The target is a GIY-YIG domain-containing protein from Fusobacterium, possibly a single domain of it.

Target sequence: MKYYVYFLRCEDDSIYIGISRNVEKRFQEHLEKKGAKYTKSHPVTKILFSMACESKSEALKLEYFFKSWTKKQKEKFLQKASEEWGRSLYQRKKWEAKEERKKYKKRIDRFSIL

Starting minibinder sequence: DENELKEVVGFEFTNNDDGTLTVEVKFEDGTAVERTFDINDESEREEVIEELKEVLSEEQIEFVIFVIEMLKQVRNQ

Co-folded model of the target and the binder:
């Protein structure tokens, strides 16, 4: 069973780091203010990055390592990761707009992203 | 598009208990490429990167390398 270490952006521009078996479900819990004490008072806006570990033990080690970073160090790492992750989504949408002469694929793509 | 490179819809990185990294790239057609290697073995790393270049753009390769470099720092701390 994989555990994920993940980074969230909060509305006040802060960064929350956590562990979950299901990052998307956990993110929804944070959005509904059912997540952690911190994110109840610091509303989350988006997932910045996540990666898997084969065990909870390794996920905790990785989480501890990331939490030891200053905010500047976290931002430097996440800027690159977030830019490439965002570029990948943009390239998919751009490719579908170019290839797709049929309006149907645009509507299907919106449902696929759900 | 129809050419040599499929559109990437996701990257998945798994930090394994034995010190290897698994990189999985998912494509829009539902196919995937997966490679597992020791991040501290330069020749394994270079081989995997060269294999990934066949299916990833330069920008996507830089993203993979960036994650590899971060994990090397984590492991060496």

All structures and outcomes here are computed predictions, not experimental measurements.

## Round 1: T14V/D17N/E46K

What does T14V/D17N/E46K do to the starting design, the first parent? The variant comes out far behind in the prediction, with no reliable placement on the target.

In the parent, T14 on the binder's first strand hydrogen-bonds to target K2 and lies against K2 and A52. Valine lacks its hydroxyl. Binder D17, in the following loop, hydrogen-bonds to target E54 and S55 despite the nearby negative charges of E54 and E58. Binder E46, in the first helix, has no lasting contact. Losing the hydroxyl may matter, but no substitution is tested alone.

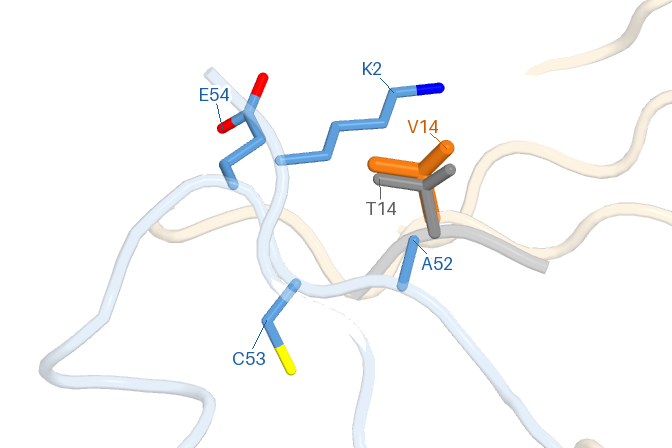
T14V by target K2, A52, C53 and E54, with the variant laid onto the parent's pose (old side chain gray, new one orange, target residues blue). The close-ups each come from a single predicted structure, whose polar contacts are dashed; only those that persist from model to model count as bonds in the text.

## Round 2: D17A/M70L

How does D17A/M70L fare? It falls far behind, and the prediction settles on no convincing complex.

Alanine removes the polar side chain of the binder's loop residue D17, next to target S55. Binder M70, in the second helix, rests on target F66 and F77, and leucine is similarly hydrophobic but shorter and branched. Either change could be responsible.

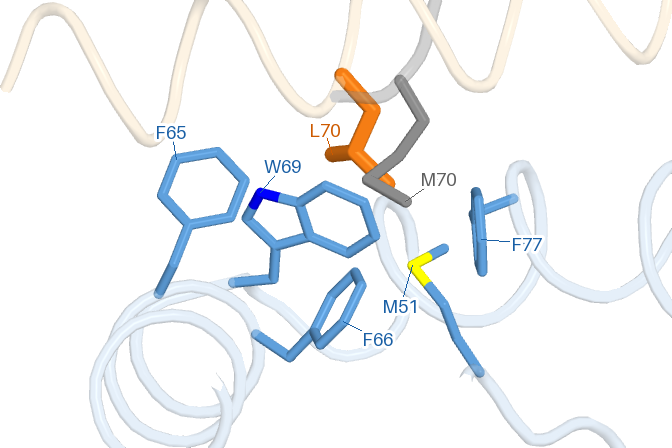
M70L among target M51, F65, F66, W69 and F77.

## Round 3: N15E/F63W

What follows from N15E/F63W? The prediction puts it far behind the parent, with its position on the target uncertain.

Binder N15 makes backbone hydrogen bonds with target A52 and E54 and touches C53, so glutamate brings a negative charge toward an acidic patch. Binder F63, in the second helix, lies on target A81 and E84, where tryptophan may be too bulky. Both explanations are inferences.

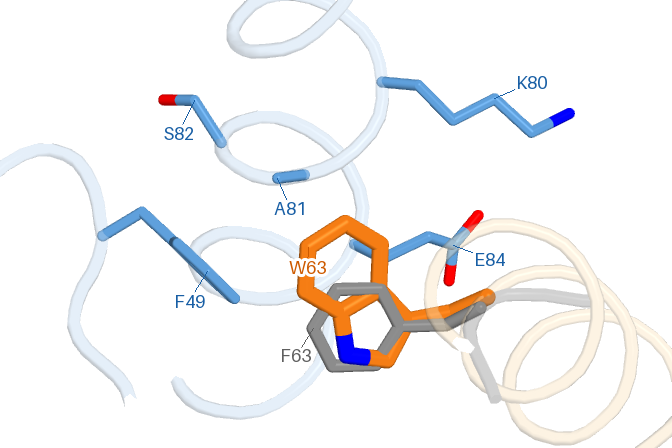
F63W by target F49, K80, A81 and E84, with the variant laid onto the parent's pose.

## Round 4: F63Y/V67S

How does F63Y/V67S compare? This pair comes out far behind and yields no dependable pose.

Tyrosine adds a hydroxyl to the binder ring that meets target A81 and E84. One helical turn along, serine replaces a valine that only grazes target F49. Both make this face of the helix more polar, which may suit it poorly.

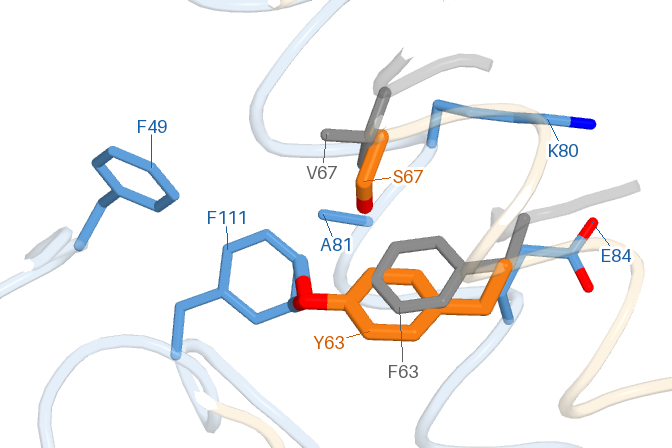
F63Y/V67S near target F49, K80, A81, E84 and F111.

## Round 5: D1E/E7I/Q73F

What about D1E/E7I/Q73F? It trails by a wide margin, with no clear docking predicted.

Binder D1 has no consistent partner, E7 on the first strand leans on target Q91, and Q73 in the second helix just brushes target F65. Isoleucine puts a hydrophobic group beside a polar residue, while phenylalanine could in principle stack with F65. These sparse contacts do not explain the loss.

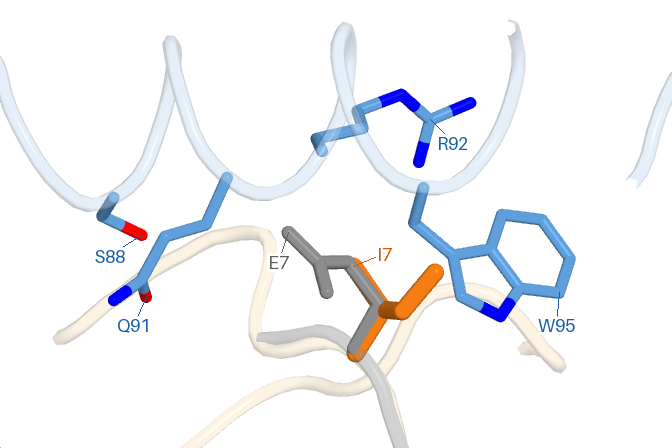
E7I by target S88, Q91, R92 and W95, with the variant laid onto the parent's pose.

## Round 6: M70F

What does M70F do on its own? It comes out far behind, and the modelled binder finds no secure position.

Binder M70 sits against target F66 and F77. An aromatic residue might seem a natural partner for them, but a broad, rigid ring probably cannot fit where flexible methionine does. The starting design remains the parent.

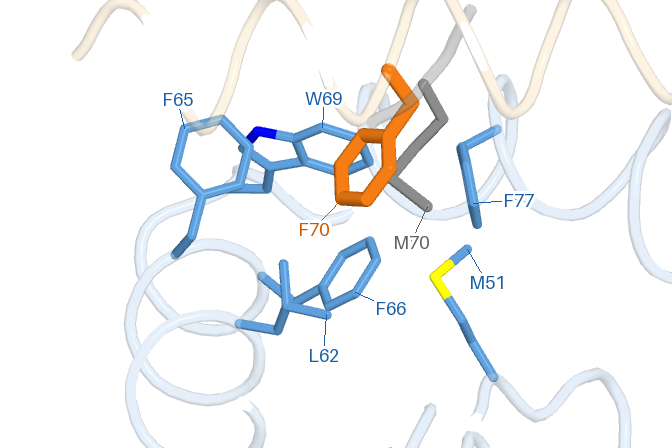
M70F among target M51, L62, F65, F66, W69 and F77.

## Round 7: E34V/E62D

Where does E34V/E62D land? It comes out ahead in the prediction and becomes the parent.

Binder position 34, on the third strand, has no regular target contact before or after. In the second helix, binder E62 has none either, whereas D62 lightly touches target K80. Binder T14 also stops packing against target K2. Valine's preference for strands or an attraction between aspartate and lysine could help, but the contacts offer little explanation.

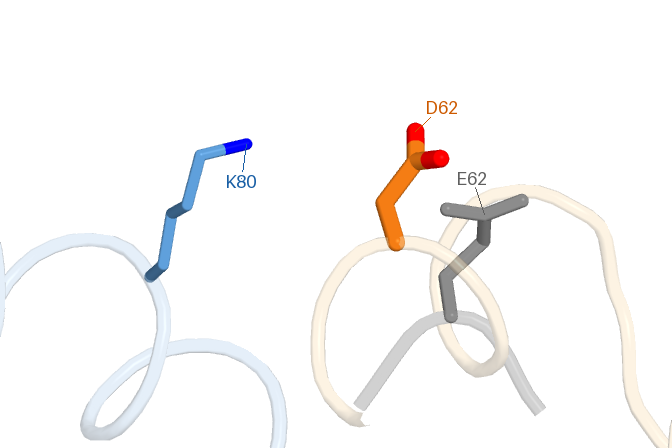
E62D beside target K80.

## Round 8: F11V

What is the effect of F11V? The variant comes out behind the parent.

F11, on the binder's first strand, skims target E84, W85 and S88. The smaller valine packs against W85, and the pose shifts. Binder Q60 gains contact with target W85, F63 with F77, and M70 with L62. However, binder M70 leaves target F77, V74 leaves L62, and Q77 leaves F65. The larger ring may help keep the binder seated.

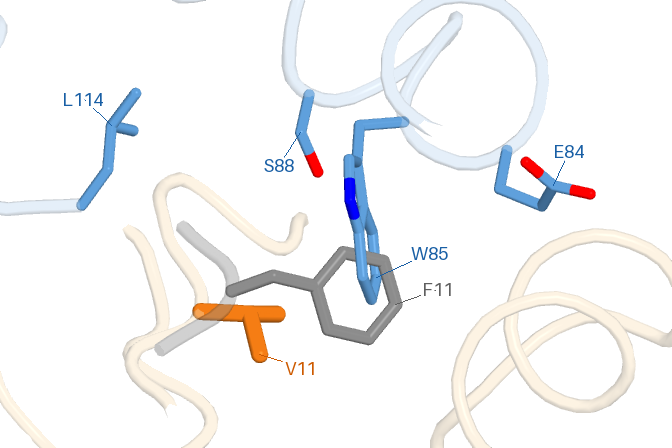
F11V near target E84, W85, S88 and L114.

## Round 9: V8Q/F13Y/D62Q

How does V8Q/F13Y/D62Q perform? The prediction places it behind, so the parent stays.

On the binder's first strand, Q8 loses valine's faint contact with target S88 and Q91. Binder Y13 keeps the packing on target M51 and the backbone bond to A52, and adds F49. Binder Q62 still grazes target K80, now without a complementary charge, and binder F63 gains target F77. Added contacts evidently do not guarantee a better result.

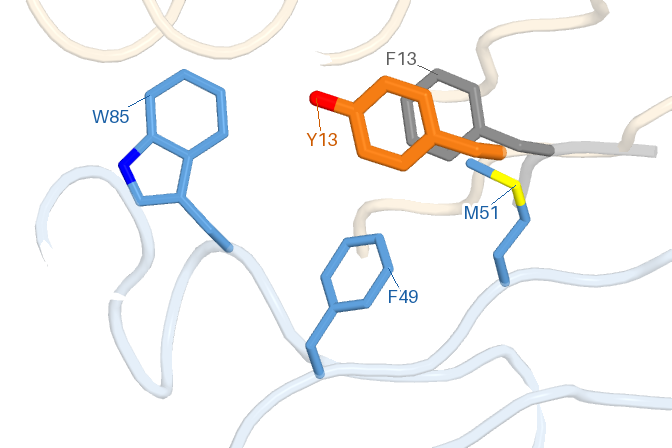
F13Y by target F49, M51 and W85.

## Round 10: N15L

What does N15L change? This substitution comes out ahead and is carried forward.

Binder L15 keeps the backbone hydrogen bonds to target A52 and E54, though it lacks asparagine's packing on C53. Elsewhere, binder T14 regains target K2 and F63 reaches W85, while Q73 loses its contact with target F65. Leucine suits a strand better than asparagine and may steady the backbone pairing.

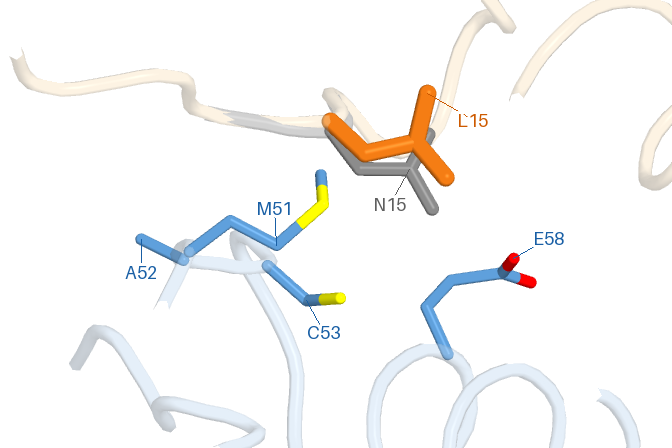
N15L near target M51, A52, C53 and E58.

## Round 11: F63R

What happens with F63R? It comes out far behind in the prediction.

Binder F63 now nestles among target F49, A81, E84 and W85, and arginine retains only E84. Binder E12 gains packing on target Y4, but E7 and V9 lose Q91, and V9 also loses R92. A positive charge near E84 apparently cannot replace a ring in this largely hydrophobic site. The tryptophan and tyrosine variants, although not isolated, are consistent with a preference for phenylalanine.

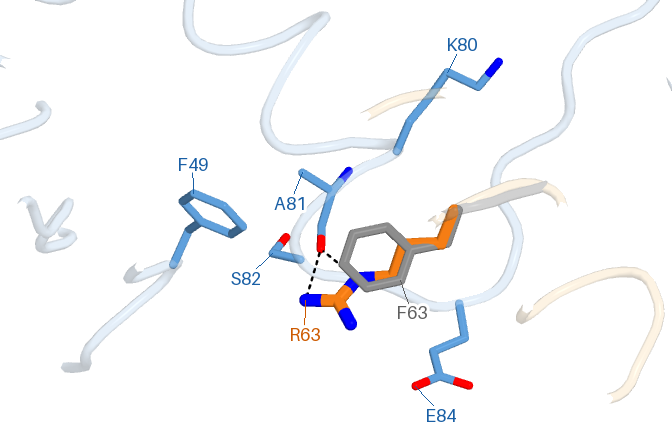
F63R by target F49, K80, A81 and E84, with the old binder laid onto the new pose.

## Round 12: E12F

How is E12F received? It drops far behind, leaving no trustworthy model of the complex.

In the parent, E12 on the binder's first strand forms a salt bridge with target K2 and a hydrogen bond with Y4. Phenylalanine can make neither, which probably accounts for the loss.

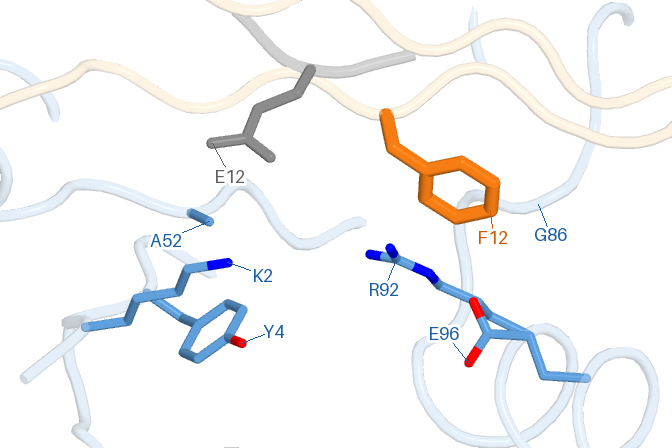
E12F with target K2, Y4, A52, G86, R92 and E96.

## Round 13: E59G/F66L/M70I

What comes of E59G/F66L/M70I, all in the binder's second helix? The variant comes out far ahead in the prediction and takes over as parent.

Glycine removes binder E59's negative charge from beside target E84 and makes only glancing contact with K80 and E84. Binder L66 keeps phenylalanine's partners, target F77 and K80. Binder I70 retains target F66, W69 and F77 and adds F65.

Elsewhere, binder F11 gains packing and a backbone hydrogen bond with target W85, Q60 gains a backbone hydrogen bond with target E84, and D17 no longer sits close to the charge of target E58. Less repulsion and a closer fit are plausible causes, but the credit belongs to the set. Since the M70L variant fared poorly, shape may matter at position 70 as well as hydrophobicity.

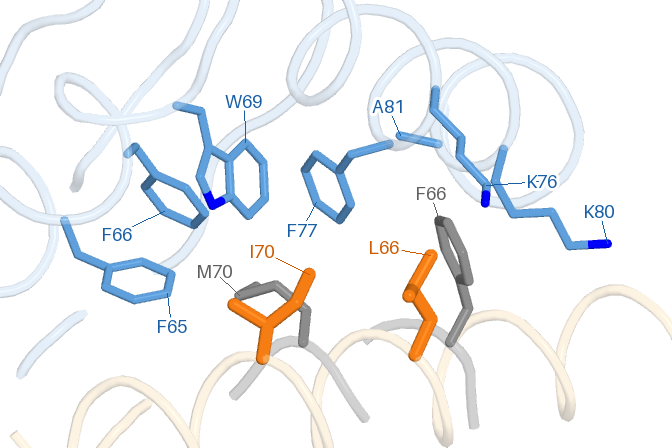
M70I and F66L among target F65, F66, W69, F77 and K80.

## Round 14: F11V/N16H

How does F11V/N16H do on this parent? It ends up far behind.

Binder V11 still touches target W85 but loses F11's backbone bond to it and the packing on E84. Binder H16 lies against target E54, as asparagine does. Binder V8, L56 and Q60 gain contact with W85, while L66 loses target K80. This suggests a rearrangement around the space the ring leaves.

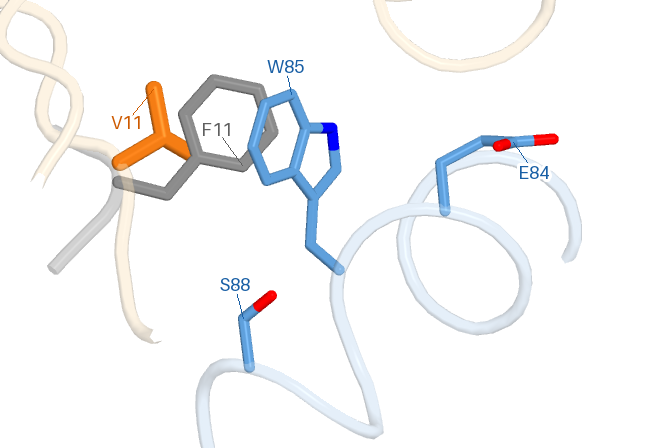
F11V beside target E84, W85 and S88.

## Round 15: F11V

What does F11V alone do here? It comes out far behind, a larger setback than in round 8.

Binder V11 holds no stable contact with the target. Binder E7 loses its salt bridge to target R87, and V9 loses Q91 and W95. New packing of binder L15 on target C53, D17 on E54 and E28 on W95 does not compensate. The ring probably matters more now that it engages W85 closely.

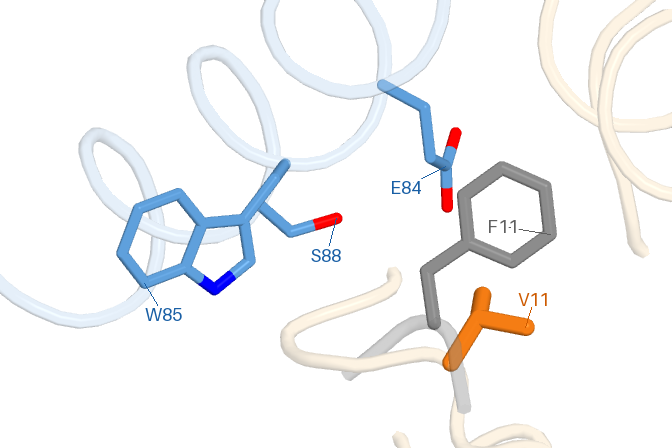
F11V with target E84, W85 and S88.

## Round 16: F11V/Q73R

What is the result of F11V/Q73R? The prediction leaves it far behind the parent.

Binder R73 rests on target F65, as Q73 does in this parent. Binder V11 keeps only the packing on target W85. Binder V8 gains target W85 and S88, and L15 gains C53, but V9 loses W95, F13 loses F49 and T14 loses its hydrogen bond to K2. F11V alone causes a large drop, so arginine's own effect is unclear.

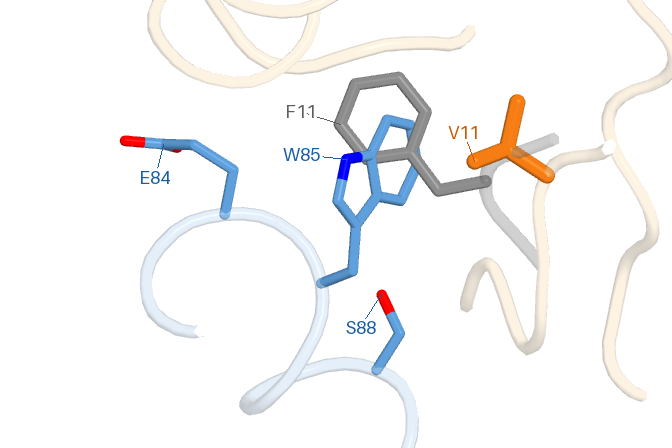
F11V near target E84, W85 and S88.

## Round 17: F11V/K53E/Q73R

Where does F11V/K53E/Q73R stand? It too comes out far behind.

Binder position 53, in the first helix, makes no sustained target contact with either charge, and R73 stays on target F65. Binder V11 scarcely reaches target W85. As in round 15, binder E7 loses target R87 and V9 loses Q91 and W95, despite new contacts from L15 and D17. The missing ring is again the likeliest cause.

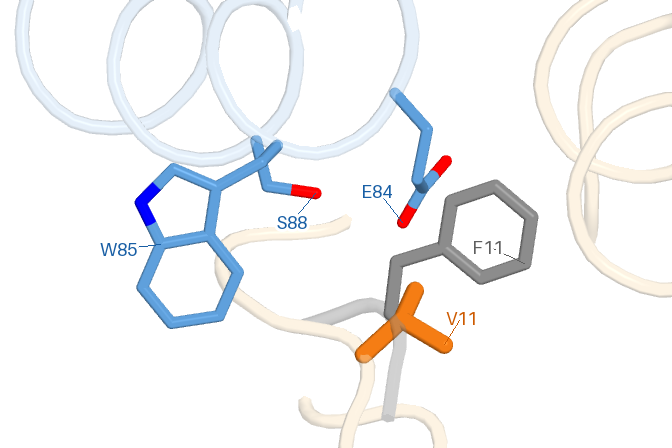
F11V alongside target E84, W85 and S88.

## What this target wants

The best design is the round 13 variant, carrying N15L/E34V/E59G/E62D/F66L/M70I. It comes out far ahead of the start, with a confidently predicted interface.

Its sequence: DENELKEVVGFEFTLNDDGTLTVEVKFEDGTAVVRTFDINDESEREEVIEELKEVLSEGQIDFVILVIEILKQVRNQ

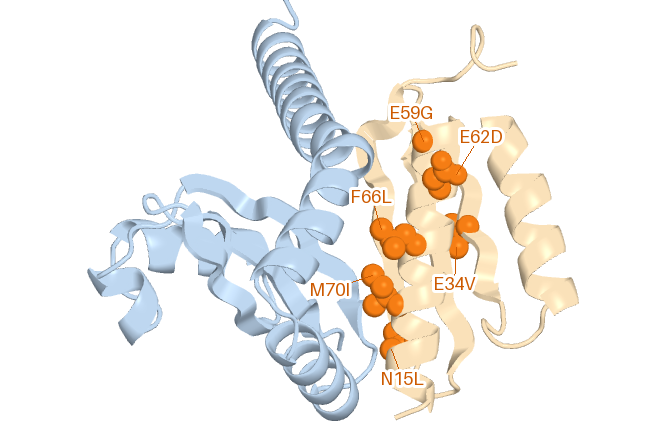
The whole final complex, with the target pale blue, the binder pale orange and side chains that differ from the start as orange spheres.

The predictions favor a binder strand that pairs with target A52 and E54 through the backbone of positions 13 and 15, with leucine preferred to asparagine at 15. Binder F11 supplies a large ring against target E84 and W85, and F13 covers F49 and M51. Polar contacts flank these: binder E7 with target R87, T14 with K2, and D17 with E54 and S55. Glutamate at 12 is favored over phenylalanine, although its contacts are not evident in the final model.

Along the second helix, they favor hydrophobic side chains of matching shape. Binder F63 sits among target F49, F77, A81 and W85, L66 meets F77 and K80, and I70 fits against F65, F66, W69 and F77. Binder L71 and V74 extend this patch to target M51 and L62, and R75 pairs with target E58.

The clearest things to avoid, by these predictions, are valine at binder position 11, arginine at 63 and phenylalanine at 12 or 70. Negative charge facing target E84, as at binder position 59, may also be unfavorable, though its removal is tested only alongside other substitutions.